# Nanobody mutations against a UPF0033 domain protein

A glutamine stands midway along a target strand, with three leucines before it and two glutamates after it. That strand, a few helical residues and a loop rich in alanine and proline form the site considered here, on a UPF0033 domain-containing protein from Burkholderiales.

Target sequence: MTRDSLPAQEPDAAVPAAGPVTAPAADLEIDATGLACPLPILRAKKALAQLVSGQVLKVTTTDRNAIRDFQAFSRQTGNALLLQEENAGQGVHYLRRR

The binder is a 120-residue nanobody, numbered sequentially along its chain rather than by an antibody scheme.

Starting sequence: QVQLQESGGGLVQAGGSLRLSCAASGSTYRLISMGWYRQAPGKEREQVAGISDRGRTYYADSVKGRFTISRDNDTVYLQMNSLKPEDTAVYYCAAVYLVDPRTGSGIRYWGQGTQVTVSS

Predicted starting complex, target first:
Amino acid sequence: MTRDSLPAQEPDAAVPAAGPVTAPAADLEIDATGLACPLPILRAKKALAQLVSGQVLKVTTTDRNAIRDFQAFSRQTGNALLLQEENAGQGVHYLRRR
Amino acid sequence: QVQLQESGGGLVQAGGSLRLSCAASGSTYRLISMGWYRQAPGKEREQVAGISDRGRTYYADSVKGRFTISRDNDTVYLQMNSLKPEDTAVYYCAAVYLVDPRTGSGIRYWGQGTQVTVSS
């Protein structure tokens, strides 16, 4: 742990403060558009079970509750929620298999 | 519900200027960055400029020296000078909120886009 005279950076935020924001590469993508709670979560659980630890699942949803639901899912299961996006009624959720 | 309200696009002649603005509202999460992306027909969306809640800025090489990003609270501005036909695109505002400070996970919201057309 070596600190210079420069201010500390926020490296653990992982979200680029100002630089290019690229979505994580996905190892598996599923389309859960048109599905309502709890179906997107159930589809994601099934898909994550097919991955090994460290692999990334991309889930696309249209249920307006999905943003919140995937946050709760990540906290409850330990699958890391790397990034979410919301655009024109579509949500995208990137999850790393625990 | 997060809302991004964009304005300022339009038609302008090469060499001209436009100023885009985007106001973000509706979240209790910490807003950690805002920025502008653009997408021309047949091309992938690219980040043009970004600004963090600490004032750090980013510019794509193609716009350095011509574009200036600034921020006032939850409103971001893009001053576009010396516009070229190559700058023609739909410009999208984006806002990134920190969801979990322990893991650094965040959520990026997109605006609907505003058309910028630069005629020769």

All structures and binding outcomes here are computed, and none is measured. Each round mutates the best design so far and is compared with it. The starting design has no reliably modelled position on the target.

## 1. R54K+V96P

With R54K in CDR2 and V96P in CDR3, predicted binding is reduced. Lysine keeps the positive charge, while proline restricts the backbone and removes an amide hydrogen. Neither this variant nor the start docks convincingly, so contacts cannot explain the difference. Both mutations are dropped.

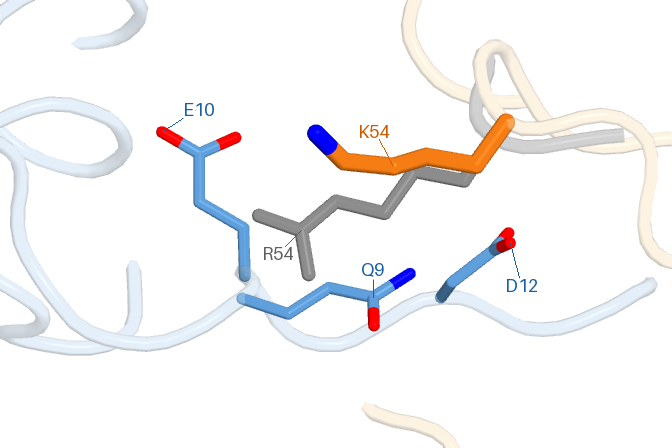
R54K near target Q9, E10 and D12, with the old side chain gray, the new one orange and target residues blue. The close-ups each come from a single predicted structure, whose polar contacts are dashed; the description keeps to bonds found in a majority of the models.

## 2. R30G+R108E

R30G in CDR1 and R108E in CDR3 together underperform in silico. One removes a positive charge and the other reverses one. The binder's placement remains uncertain, and the two effects cannot be separated. Neither mutation is kept.

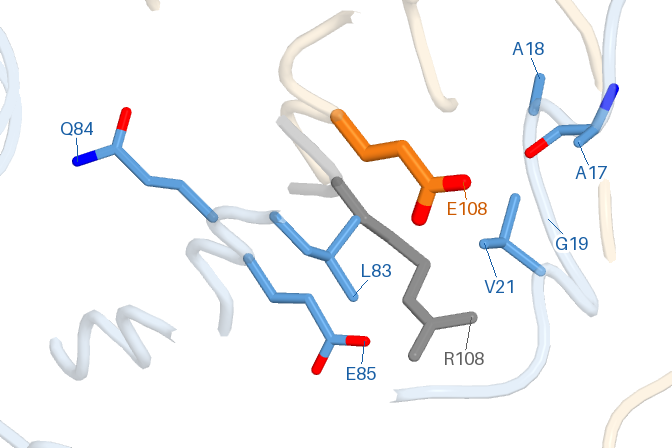
R108E with target V21, Q84 and E85.

## 3. R108H

R108H alone comes out behind in the prediction. Histidine is shorter than arginine and mostly neutral, so length or charge may matter at this CDR3 position, but there is no dependable complex in which to check. The starting design stands.

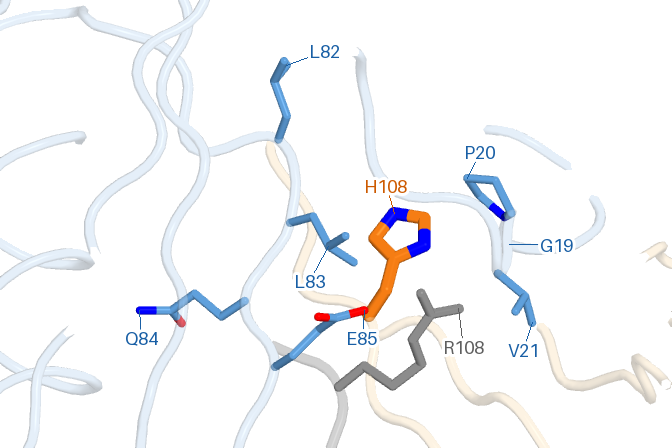
R108H with target P20, V21, Q84 and E85.

## 4. G106S

G106S in CDR3 improves predicted binding by a large margin. The nanobody now settles into a defined position, with the backbone of S106 hydrogen-bonded to the backbone of target Q84.

Glycine could make that bond too, so the serine hydroxyl is not the obvious cause. More likely, adding a side chain limits the loop's flexibility and favors the extended shape needed to pair with a strand. This becomes the best design so far.

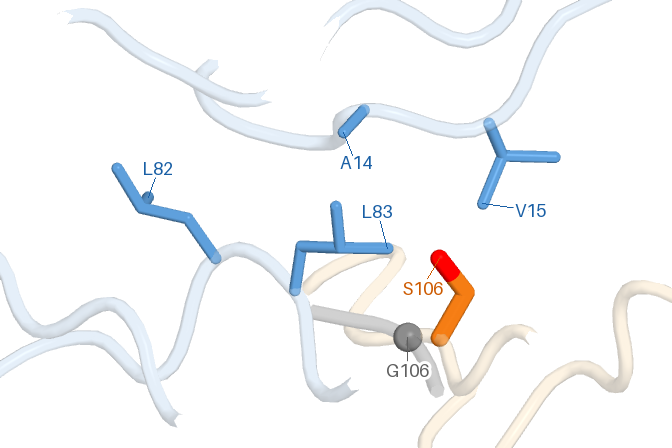
G106S with target A14, V15, L82 and L83.

## 5. Y58L+I107N

Combining Y58L in CDR2 with I107N in CDR3 reduces predicted binding sharply. Binder Y58 had rested against target A18, G19 and P20, and binder I107 against target I67 and Q84. The variant no longer docks reliably. Placing a polar amide against the greasy I67 is a plausible cost, though the lost aromatic ring could also contribute. Both mutations are discarded.

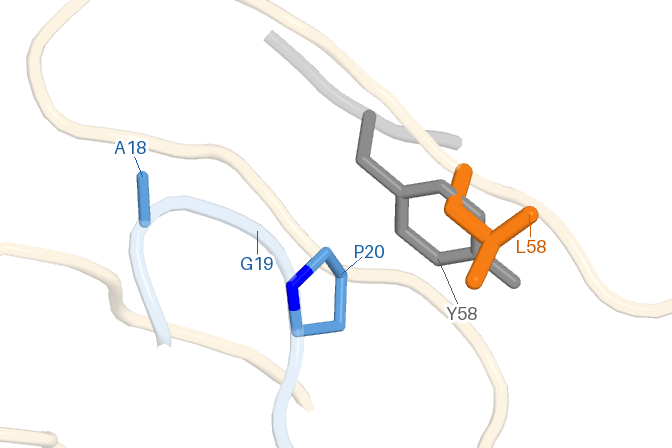
Y58L with target A18, G19 and P20.

## 6. L98V

Predicted binding is essentially unchanged by L98V in CDR3. The binder moves somewhat, but neither leucine nor the smaller valine holds a lasting contact with the target, which probably explains the indifference. L98 stays.

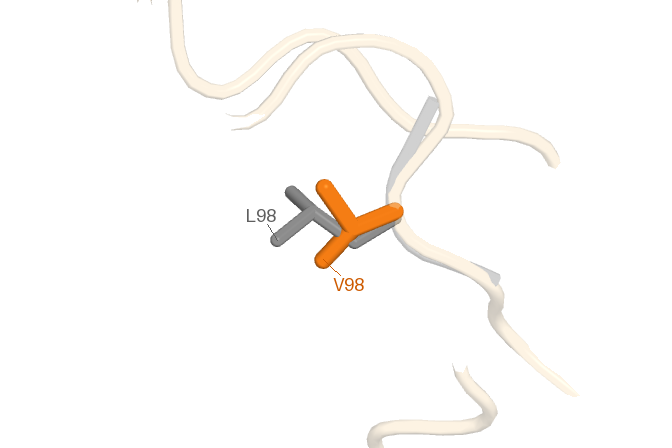
L98V, with no target residue close enough to be drawn.

## 7. T57M

T57M in CDR2 comes out about level in the prediction. Threonine only grazes target A18, and the longer, less polar methionine does no more, even with some repositioning of the binder. The mutation is not kept.

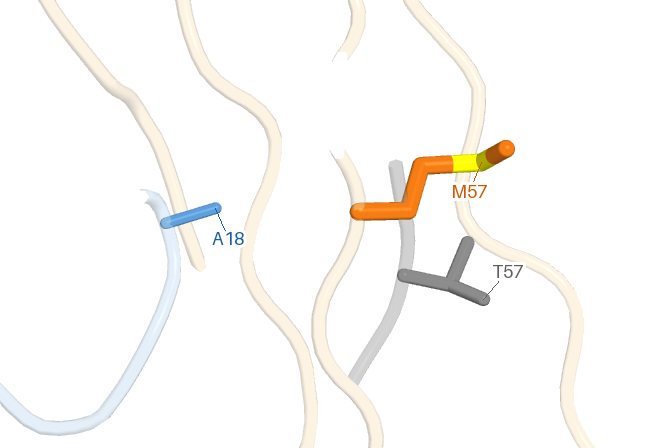
T57M beside target A18.

## 8. Y58R+S105T

Y58R in CDR2 and S105T in CDR3 leave predicted binding about the same. Arginine gives up the tyrosine's contacts with target A18, G19 and P20. Threonine keeps the serine's hydrogen bond to the backbone of target L81 and also leans against that residue. As the binder readjusts, its S33 meets target A18.

Gains may be offsetting losses, but the complex evidently can form without Y58. That turns suspicion toward I107N in round 5, without proving it responsible. Neither mutation is adopted.

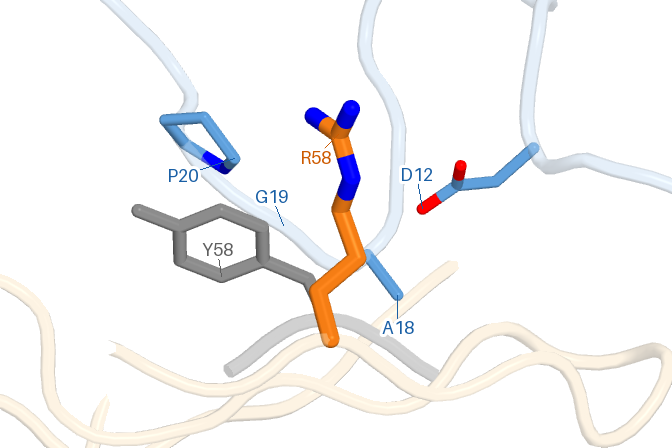
Y58R with target D12, A18, G19 and P20.

## 9. T57F

With T57F, the design performs much as before in silico. Phenylalanine offers a broad hydrophobic face, yet it only brushes target A18, as threonine does. This CDR2 position seems to have little surface within reach, and T57 remains.

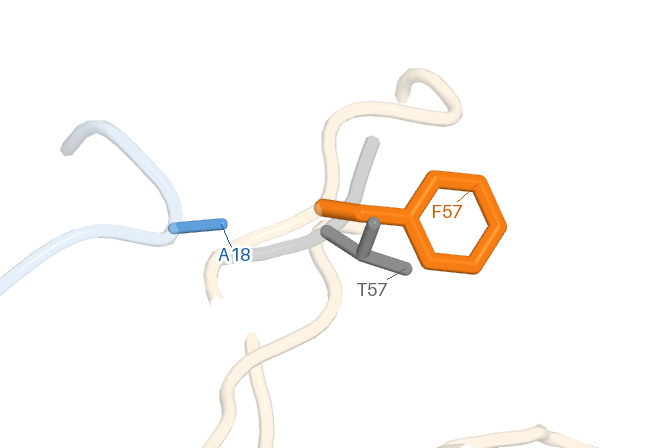
T57F beside target A18.

## 10. T57S

T57S also leaves predicted binding unchanged. Removing threonine's methyl group preserves the same faint contact with target A18. Small, long and aromatic side chains all fare alike here, as expected at the rim of an interface. The best design so far is still the round 4 variant.

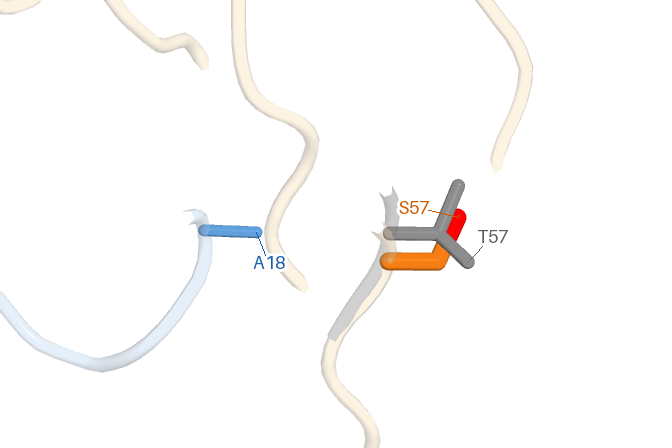
T57S beside target A18.

## 11. V96P+I107Y

The CDR3 pair V96P+I107Y comes out far behind in the prediction. Binder V96 had only skimmed target V21, while I107 lay against target I67 and Q84. With both replaced, no trustworthy docking remains.

Tyrosine may be too bulky for the isoleucine's place, or proline may distort the base of the loop. V96P also appears in the weaker variant of round 1, and neither mutation is tested alone. Both are dropped.

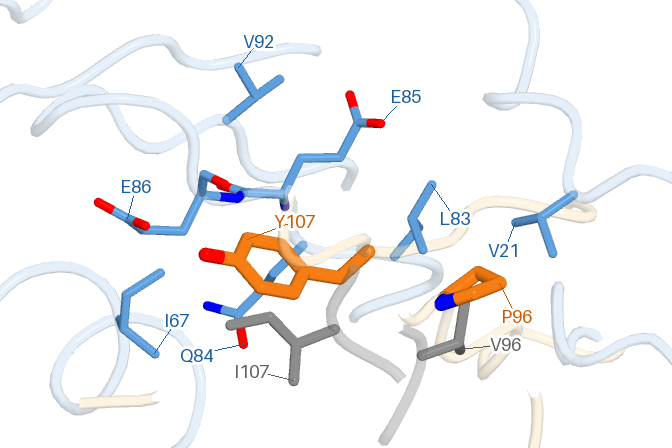
I107Y and V96P with target V21, I67, Q84, E85 and E86.

## 12. Y109L

Y109L in CDR3 makes no clear difference to predicted binding. Leucine rests against target E86 as tyrosine does, which suggests that this contact needs some bulk but no aromatic ring. The mutation is not carried forward.

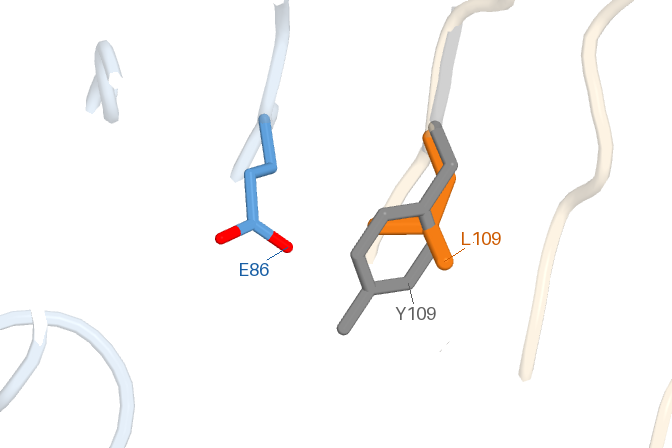
Y109L beside target E86.

## 13. S105D

S105D in CDR3 underperforms heavily in silico. Serine had formed a hydrogen bond to the backbone of target L81, and with aspartate the binder loses its well-defined placement. Threonine preserved that bond in round 8, so a small, neutral hydroxyl seems to suit the spot. A carboxylate normally cannot donate a hydrogen bond and is costly to shield from water. S105 is retained.

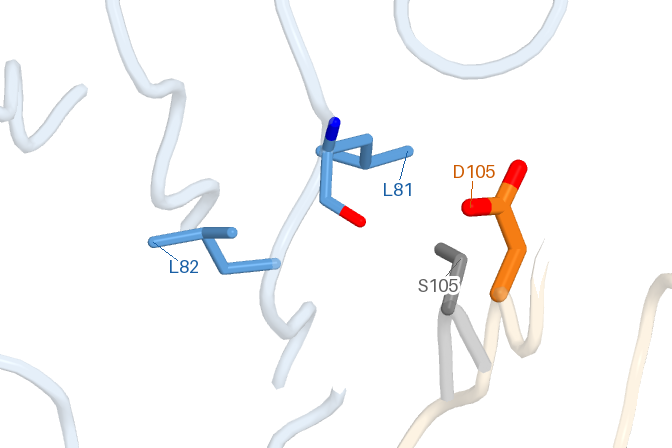
S105D with target L81 and L82.

## 14. S52T+Y109H

Predicted binding is improved by S52T in CDR2 together with Y109H in CDR3. Binder position 52 trades a contact with target A17 for one with A18, a small nonpolar partner suited to threonine's methyl group. H109 still lies against target E86 and adds a hydrogen bond to it, which neither tyrosine nor leucine made.

That bond is an appealing explanation, but neither mutation is isolated, so the credit belongs to the pair. Both enter the best design so far.

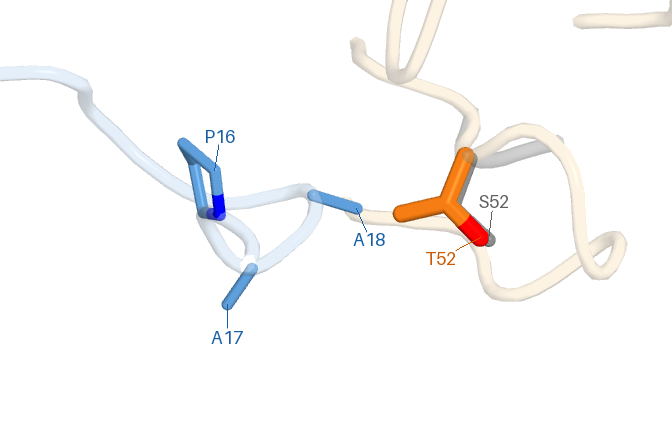
S52T with target P16, A17 and A18.

## 15. R108Q

R108Q in CDR3 greatly reduces predicted binding. Glutamine keeps the backbone pairing with target Q84 and E86 and the hydrogen bond to the backbone of target V21. However, arginine's salt bridge with target E85 becomes an ordinary hydrogen bond, and its packing against V21 gives way to a contact with P20.

The binder also moves. Its S33 reaches target G19, and its Y37 and A94 reach P20, while Y58 leaves both of those residues and W110 loses its hydrogen bond to target E85. The new contacts do not compensate. A long, positive side chain appears to matter here, consistent with the weaker histidine and glutamate variants earlier. R108 stays.

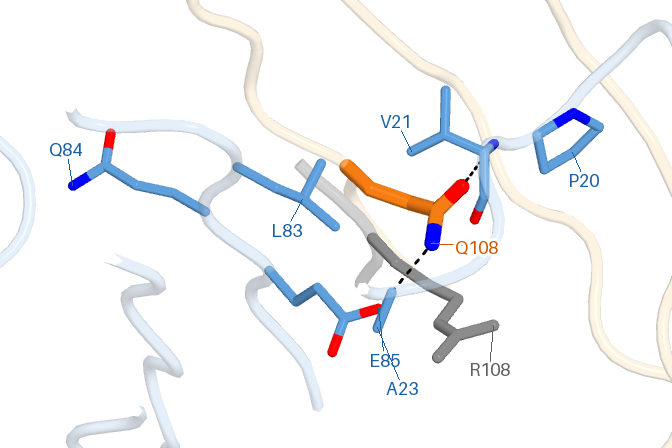
R108Q with target P20, V21, Q84 and E85.

## 16. S106L

S106L in CDR3 comes out ahead in the prediction. The backbone hydrogen bond with target Q84 survives a change in the binder's seating, and leucine adds a contact with target P16. Its nonpolar side chain suits a proline ring, and it may also favor an extended backbone. The result shows that the serine hydroxyl is dispensable. L106 joins the best design so far.

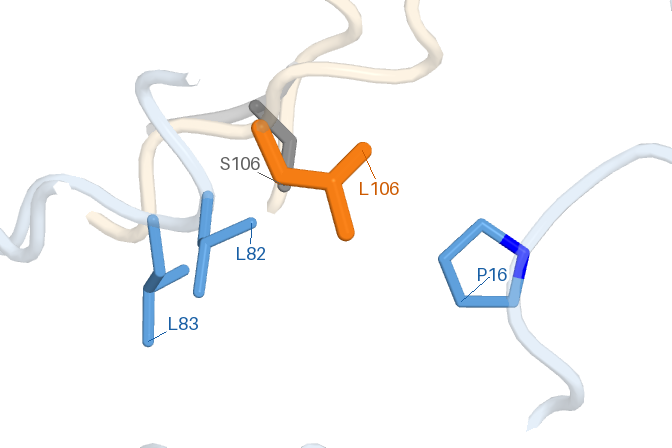
S106L with target P16, L82 and L83.

## 17. R54S

R54S in CDR2 leaves predicted binding roughly where it is. Arginine had lain against target Q9 and formed a salt bridge with target D12, whereas serine makes no persistent contact. Binder L106 also loses touch with target P16. The contacts do not explain why these losses cost so little, and they caution against attributing leucine's benefit to P16 alone. R54 is kept.

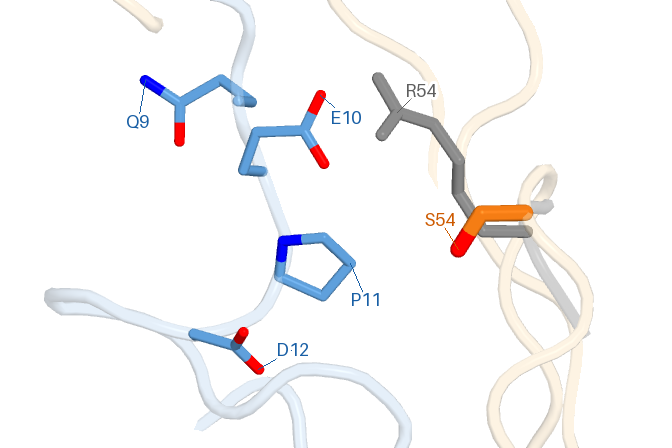
R54S with target Q9, E10, P11 and D12.

## 18. V99T

V99T in CDR3 neither outperforms nor underperforms in silico. Threonine has nearly the shape of valine and keeps its contact with target Q71, so shape may matter more than polarity there. The binder resettles and L106 again parts from target P16 without an evident penalty. The mutation is not adopted.

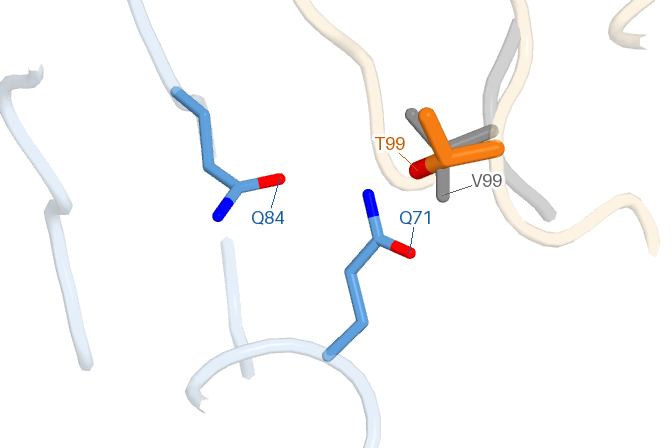
V99T with target Q71 and Q84.

## 19. R54Y

Predicted binding is about unchanged with R54Y. The binder changes position, and tyrosine rests on target P11 in place of arginine's contacts with Q9 and D12. Aromatic rings pair well with proline, but serine fares similarly without that contact, so this CDR2 position appears permissive. R54 remains.

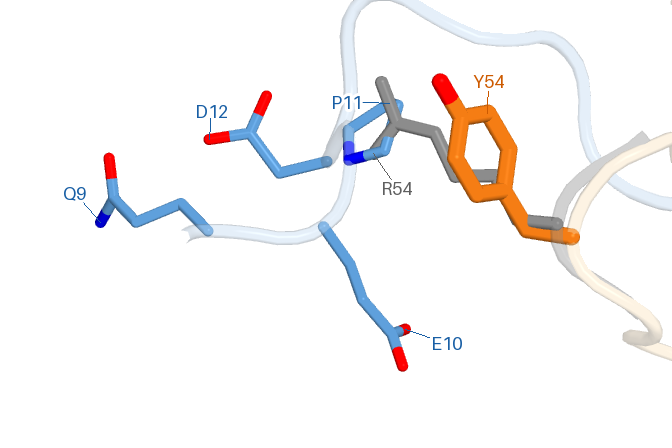
R54Y with target Q9, E10, P11 and D12.

## The best design

The round 16 design is the best overall. It carries S52T+G106L+Y109H relative to the start, with position 106 changed by way of serine. Its predicted binding is far better than the start's, and its interface is modelled with confidence.

Final sequence: QVQLQESGGGLVQAGGSLRLSCAASGSTYRLISMGWYRQAPGKEREQVAGITDRGRTYYADSVKGRFTISRDNDTVYLQMNSLKPEDTAVYYCAAVYLVDPRTGSLIRHWGQGTQVTVSS

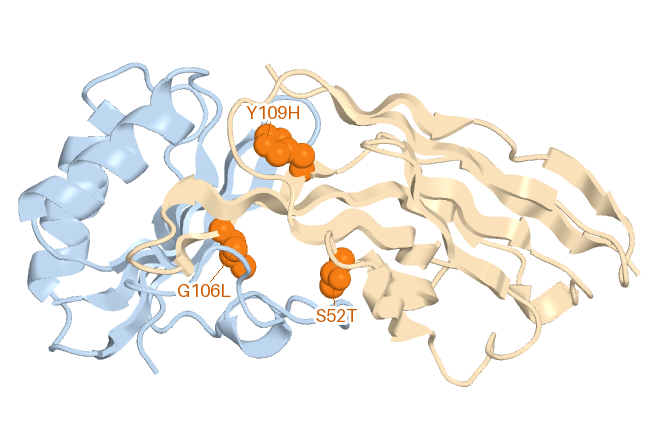
The whole final complex, with the target pale blue, the binder pale orange and side chains that differ from the start as orange spheres.

## What this target wants from a binder

The predictions favor a CDR3 that pairs with the target strand from L81 to N87. Binder L106, R108 and framework W110 supply backbone hydrogen bonds to target Q84 and E86. At position 106, serine is much preferred to glycine, and leucine is better still.

Around that pairing, the models favor a small hydroxyl at binder position 105 for the backbone of target L81, and arginine at 108 to span target V21 and E85. Isoleucine at 107, against target I67 and Q84, is worth keeping, although its replacements were only tested in pairs. Histidine at 109 beside target E86 is favored in combination with threonine at 52 beside target A18.

Binder positions 54, 57, 98 and 99 tolerate the substitutions tried on docked designs, and Y58 can give way to arginine alongside S105T. Even the salt bridge to target D12 appears optional. The predictions argue against glycine at 106, aspartate at 105, loss of the arginine at 108 and, less certainly, proline at 96 or asparagine or tyrosine at 107.